Researcher: The target is a DUF7689 domain-containing protein from an Acidobacteriota bacterium, possibly just one domain of it.

Its sequence: MPNDLRAWFPKLDAQNHRITSDETPRYNCVAWAANDSSRWWDHAPGYYWPDGLPRDESVDAYVGLFRRLGFELCDNPEHEPGFEKIAVYGKAGKFSHVARLLESGNWTSKLGTLEDIEHDDLDSLTEDVDNSYGQPLVFLRRAKAQP

The starting minibinder, 66 residues long: SFRERYQRRFAGLDLTFLERDRLMVLLWIYAEDARENPDRDPAELERRFEEAVRELLAHFARDRAQ

The predicted pose of the binder on its target:
Amino acid sequence: MPNDLRAWFPKLDAQNHRITSDETPRYNCVAWAANDSSRWWDHAPGYYWPDGLPRDESVDAYVGLFRRLGFELCDNPEHEPGFEKIAVYGKAGKFSHVARLLESGNWTSKLGTLEDIEHDDLDSLTEDVDNSYGQPLVFLRRAKAQP
Amino acid sequence: SFRERYQRRFAGLDLTFLERDRLMVLLWIYAEDARENPDRDPAELERRFEEAVRELLAHFARDRAQ
Repeated sequence: MPNDLRAWFPKLDAQNHRITSDETPRYNCVAWAANDSSRWWDHAPGYYWPDGLPRDESVDAYVGLFRRLGFELCDNPEHEPGFEKIAVYGKAGKFSHVARLLESGNWTSKLGTLEDIEHDDLDSLTEDVDNSYGQPLVFLRRAKAQP
Repeated sequence: SFRERYQRRFAGLDLTFLERDRLMVLLWIYAEDARENPDRDPAELERRFEEAVRELLAHFARDRAQ
């Protein structure tokens, strides 16, 4: 396995991202967006998946998961005071990745078993080596919990 | 070791990095379960893991056919 994230995500460079955690199999991007760093969330058999939701690979199924968590569809990925946002990536209607919007306007992503990163834009994770992530397709927002 | 055997086996499969990650996580889950429950029969753990791997690989195949 390559030790450099840029081997997997060629659009990443020294200026447009930084590593914000160690690699770990404990949680993935879905878990990260659900604020759960204790387990891997996946529709596939053998992993955690919320009760009452269909185990389905589609972007729509994962949107349904995030709606269960209090998210609603929104029109754009722009920072909006008082709201947290996520961007859902997909290819041919199938879910691949979800990124979380930061206060700075940058994004944070857990890259499967690899590191958490902060990255400057959503485009930096497109055109990966396996062409698996596809494109950001859907945005959702949720009112932030008060500090 | 159990982990090393399966890591080598999975390295020979034609998988995307997402699919490979999912298999490696499944391996990690079973390895952690074994560590936390040392009284369990290792052969039974491996049989259950093999069944889970087979089911996951079949799932990958169904996903690709869509």

What is the site like?

Modeller: It is mostly loops, with the target's aromatic Trp8, Phe9, Trp40 and Tyr47 alongside acidic Asp42, Glu57 and Asp130. The binder meets it mainly through its second and third helices. Every structure and binding outcome here is computed, not measured.

Researcher: What does Glu55Asp do? The binder's Glu55, in helix 3, rests against the target's Pro45.

Modeller: Predicted binding is essentially unchanged, so Glu55 stays. The shorter Asp only grazes Pro45, which suggests that contact contributes little.

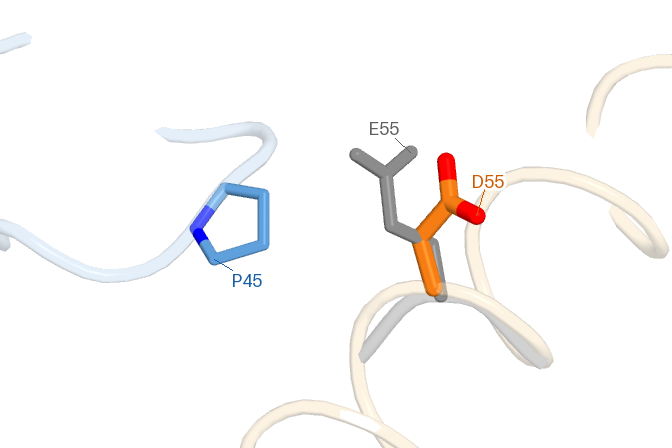
Glu55Asp beside the target's Pro45, with the old side chain gray, the new one orange and target residues blue. The close-ups each come from a single predicted structure, whose polar contacts are dashed; only those that persist from model to model count as bonds in the text.

Researcher: And Ile29Met? Ile29, in helix 2, lies against the target's Tyr47.

Modeller: The modelled interaction gets stronger, and Met29 is carried forward. It touches the same tyrosine, so the contacts alone don't explain the gain. A flexible, unbranched side chain may fit the ring better.

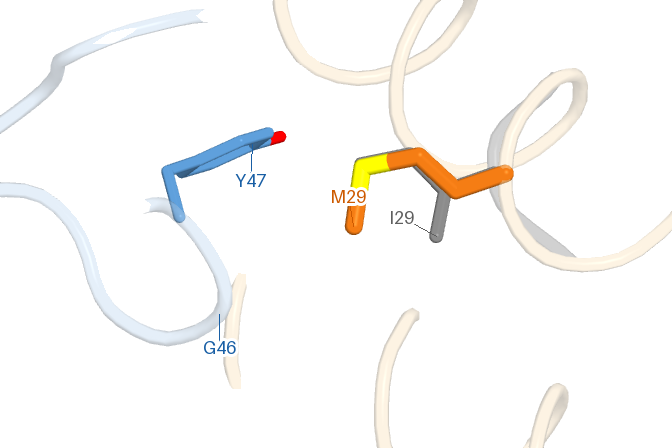
Ile29Met with the target's Gly46 and Tyr47.

Researcher: Asp63, in helix 3, sits near the target's Glu57, and its backbone hydrogen-bonds to the target's Lys94. What about Asp63Ser?

Modeller: It is predicted to strengthen binding and joins Met29 in the best design so far. Serine keeps the backbone bond and hydrogen-bonds to Glu57, probably replacing repulsion between acids with an attraction.

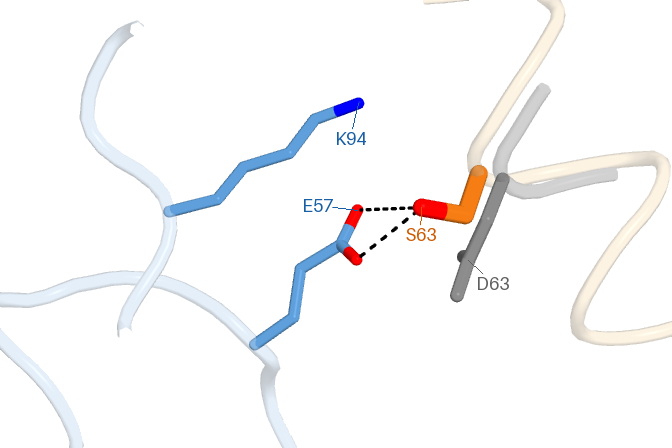
Asp63Ser with the target's Glu57 and Lys94.

Researcher: How does Asp21Ser fare? In helix 2, Asp21 touches the target's Trp40, Gly112 and Thr113, hydrogen-bonding to that threonine's side chain and backbone.

Modeller: The mutant ranks level with the best design so far and isn't kept. Ser21 retains only Trp40, but the binder's Thr16 gains contact with Asp130, and its Phe17 with Leu111 and Gly112. Those gains may offset the lost bonds.

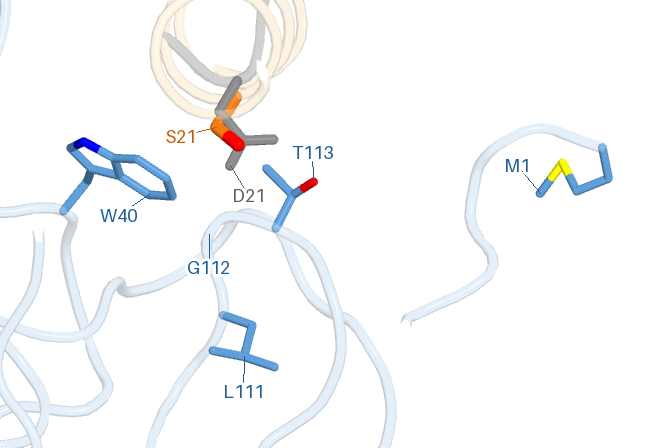
Asp21Ser with the target's Trp40, Leu111, Gly112 and Thr113.

Researcher: Trp28, also in helix 2, leans on the target's Pro25 and Arg26. What happens with Trp28His?

Modeller: Computed binding hardly moves, and Trp28 remains. Histidine reaches Pro25 but not Arg26, and the binder's Leu56 loses contact with Pro45. The large ring seems dispensable.

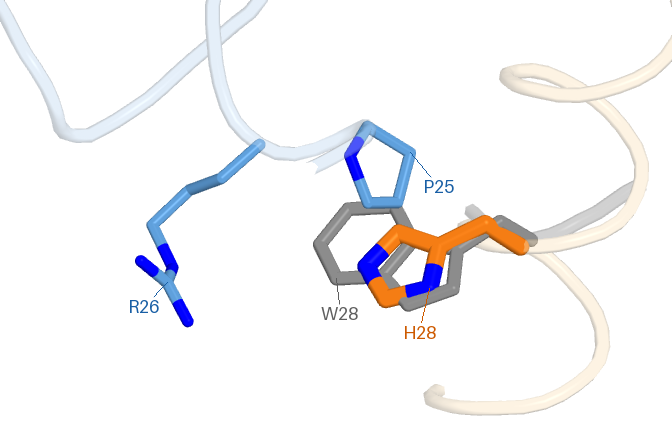
Trp28His with the target's Pro25 and Arg26.

Researcher: What about Asp21Ser + Val25Ala? Asp21 has those Thr113 bonds, and Val25, a helical turn away, contacts the target's Pro25, Trp40 and Tyr47.

Modeller: This mutant outperforms the best design so far in silico, and both mutations are kept. Ser21 touches Trp40 and Gly112, Ala25 only Trp40, and Thr16 and Phe17 make the same gains as before. Since Ser21 alone was neutral, Ala25 appears to matter, at least alongside it. Smaller side chains may let the helix settle better.

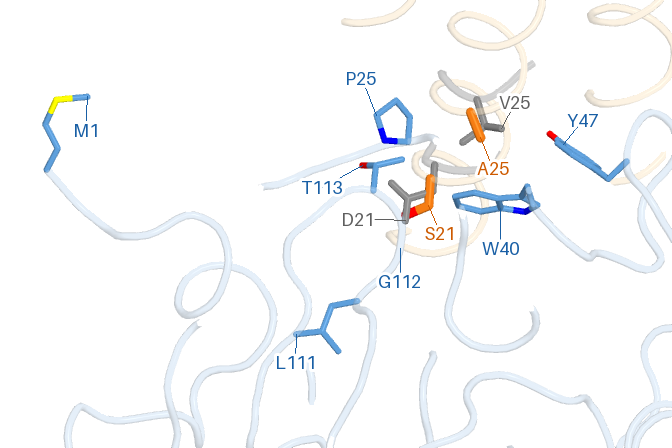
Asp21Ser + Val25Ala with the target's Pro25, Trp40, Tyr47, Gly112 and Thr113.

Researcher: Arg22, in helix 2, forms a salt bridge with the target's Asp42 and a backbone hydrogen bond to Tyr47. What does Arg22Gln do?

Modeller: It makes no clear difference to predicted binding, so Arg22 stays. Glutamine hydrogen-bonds to Asp42 and preserves the backbone bond, though the binder's Glu55 slips off Pro45. A neutral donor apparently suffices.

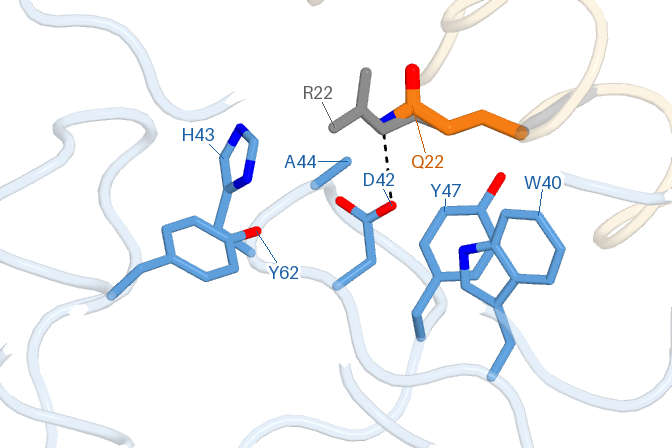
Arg22Gln with the target's Trp40, Asp42 and Tyr47.

Researcher: And Arg22Lys, at that same Asp42 salt bridge?

Modeller: It ranks about even, and arginine is retained. Lysine reproduces both the bridge and the backbone bond, so Asp42 seems content with either cation.

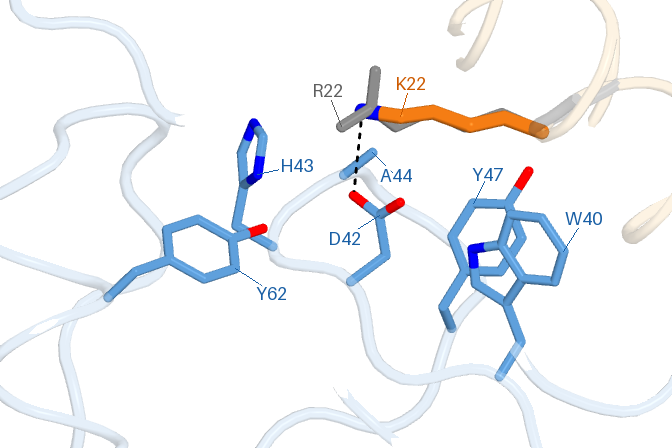
Arg22Lys with the target's Trp40, Asp42 and Tyr47.

Researcher: Gln66, at the binder's tail, only brushes the target's Glu57 and Lys94. How about Gln66Glu?

Modeller: The modelled interaction holds steady, and the mutation is left out. Glu66 brings a like charge near Glu57, but a mobile chain end can probably tolerate that.

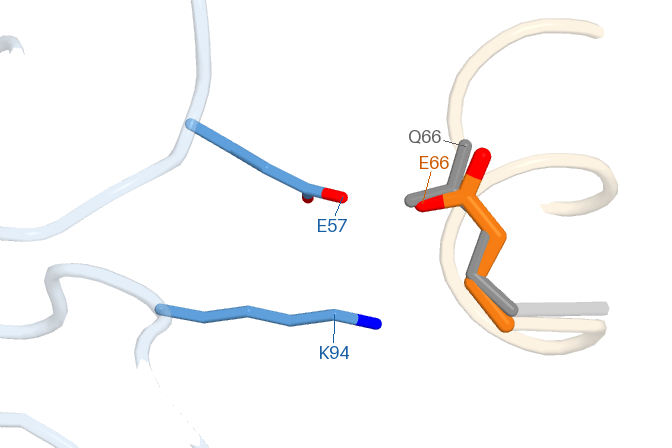
Gln66Glu with the target's Glu57 and Lys94.

Researcher: What comes of Arg3Ser? Arg3, in helix 1, has marginal contact with the target's Pro25.

Modeller: It is computed to be neutral and isn't adopted. Serine makes no lasting target contact, and there was probably little to lose.

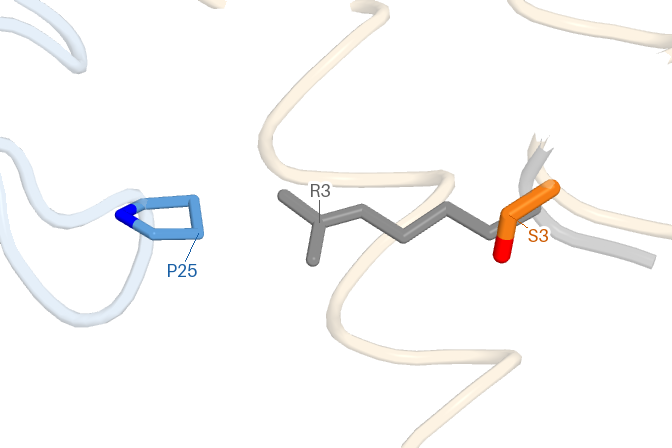
Arg3Ser with the target's Pro25.

Researcher: Consider Phe17Leu + Arg22Phe. Phe17, in helix 2, nestles among the target's Trp8, Phe9, Leu111, Gly112, Leu114 and Tyr133, with a backbone bond to Asp130. Arg22 pairs with Asp42.

Modeller: The pair is predicted to weaken binding greatly and is dropped. Leu17 no longer reaches Leu111, Gly112 or Tyr133. Phe22 touches Trp40, Asp42 and Tyr47, but its ring offers the acid no polar partner. Both backbone bonds survive, while the binder's Leu18 loses Ser96 and its Leu26 loses Tyr47. An underfilled pocket, an unpartnered acid or both could be responsible, since neither mutation appears alone.

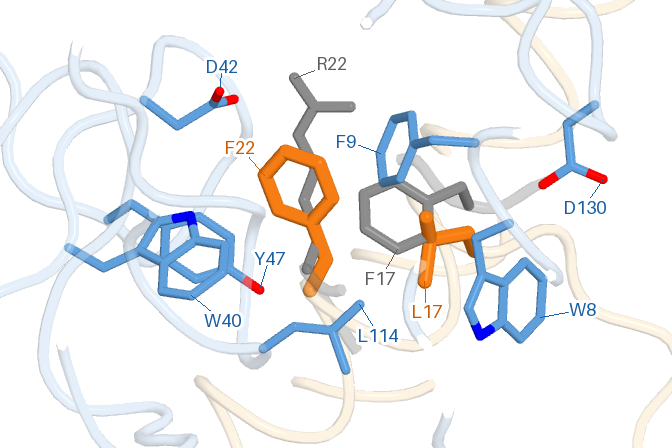
Phe17Leu + Arg22Phe with the target's Trp8, Phe9, Trp40, Asp42, Tyr47 and Leu114.

Researcher: His59, in helix 3, hydrogen-bonds to the target's His43 and touches Ala44 and Pro45. What about His59Ala?

Modeller: The ranking is much the same, and His59 stays. Alanine keeps only Pro45, implying that the hydrogen bond adds little, perhaps because water can replace it.

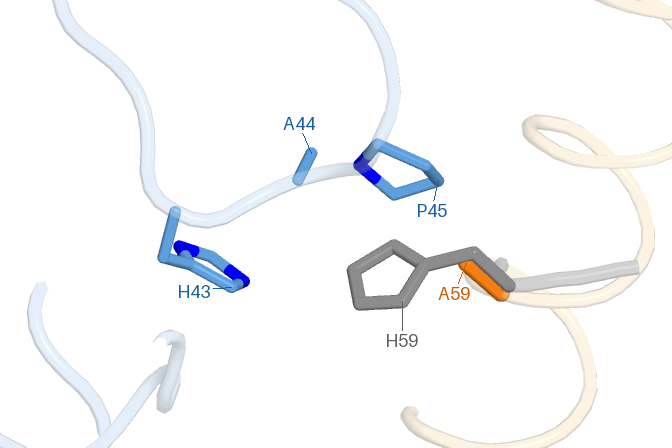
His59Ala with the target's His43, Ala44 and Pro45.

Researcher: And Met24Thr? Met24, in helix 2, skims the target's Pro25 and Thr113.

Modeller: In silico it performs comparably, so it isn't kept. Thr24 makes firmer contact with Thr113, apparently too small a gain to register.

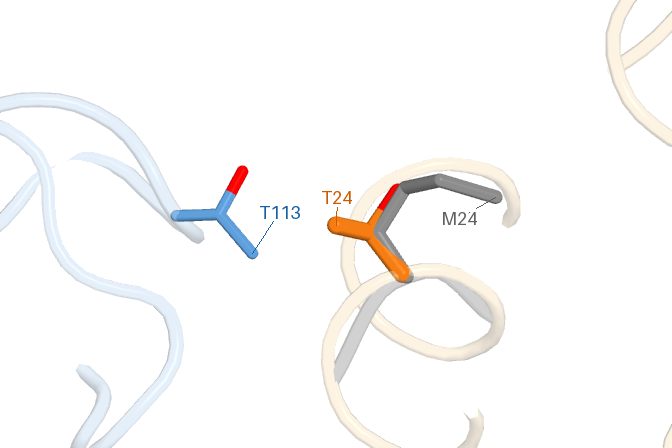
Met24Thr with the target's Thr113.

Researcher: What does Gln66Asn do to the tail's faint contacts with Glu57 and Lys94?

Modeller: Predicted binding is unaffected, and Gln66 remains. Asparagine just brushes Lys94, again suggesting a peripheral position.

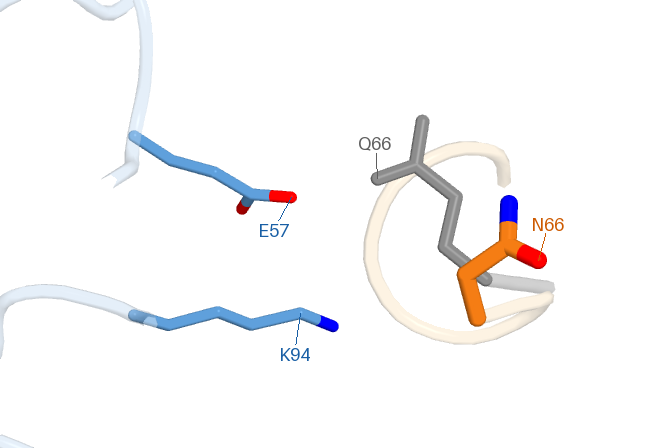
Gln66Asn with the target's Glu57 and Lys94.

Researcher: And Glu55Ala, where the glutamate lies against the target's Pro45?

Modeller: The modelled interaction is about as strong as before, so Glu55 is retained. Like aspartate, alanine scarcely reaches Pro45. Neither length nor charge seems important here.

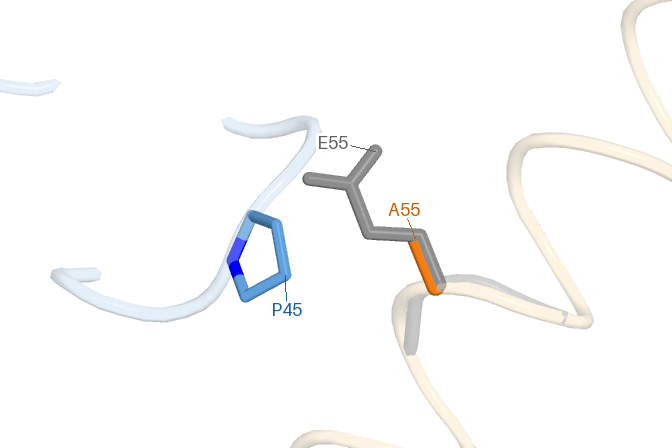
Glu55Ala with the target's Pro45.

Researcher: What about Ser21Asp + Ser63Asp? Ser21 touches the target's Trp40 and Gly112, while Ser63 hydrogen-bonds to Glu57 and, through its backbone, Lys94.

Modeller: This mutant ranks far lower, so both serines stay. Asp21 regains the Thr113 bonds, but Thr16 loses Asp130, and Phe17 loses Leu111 and Gly112. Asp63 again faces Glu57. That repulsion probably contributes, given the earlier result at 63 alone, but Asp21's share can't be separated out.

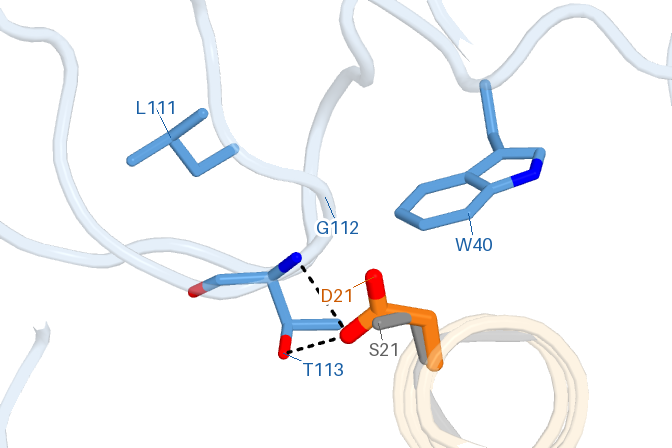
Ser21Asp with the target's Trp40, Leu111, Gly112 and Thr113.

Researcher: Which design is best overall?

Modeller: The one carrying Asp21Ser + Val25Ala + Ile29Met + Asp63Ser. It ranks far higher than the start, and its predicted interface is confident.

Its sequence: SFRERYQRRFAGLDLTFLERSRLMALLWMYAEDARENPDRDPAELERRFEEAVRELLAHFARSRAQ

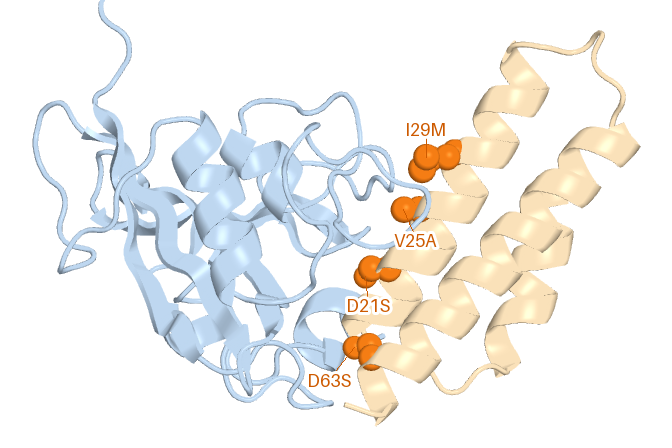
The final complex, with the target pale blue, the binder pale orange and side chains that differ from the start as orange spheres.

Researcher: What does this target want from a binder?

Modeller: The predictions favor an interface carried by helix 2. The binder's Phe17 fills the pocket around the target's Trp8, Phe9 and Leu114, with Leu18 alongside. Small residues at 21 and 25 together suit Trp40, and methionine at 29 suits Tyr47, which Leu26 and Leu56 also touch. Position 22 accepts Arg, Lys or Gln, all able to bond to Asp42. In helix 3, serine at 63 suits the target's Glu57. Binder positions 3, 24, 28, 55, 59 and 66 tolerate the substitutions tried.

The predictions argue against an acid at 63, especially with aspartate at 21, and against shrinking Phe17 while making 22 nonpolar. They also caution against judging by hydrogen bonds alone, since the best design gives up those to Thr113.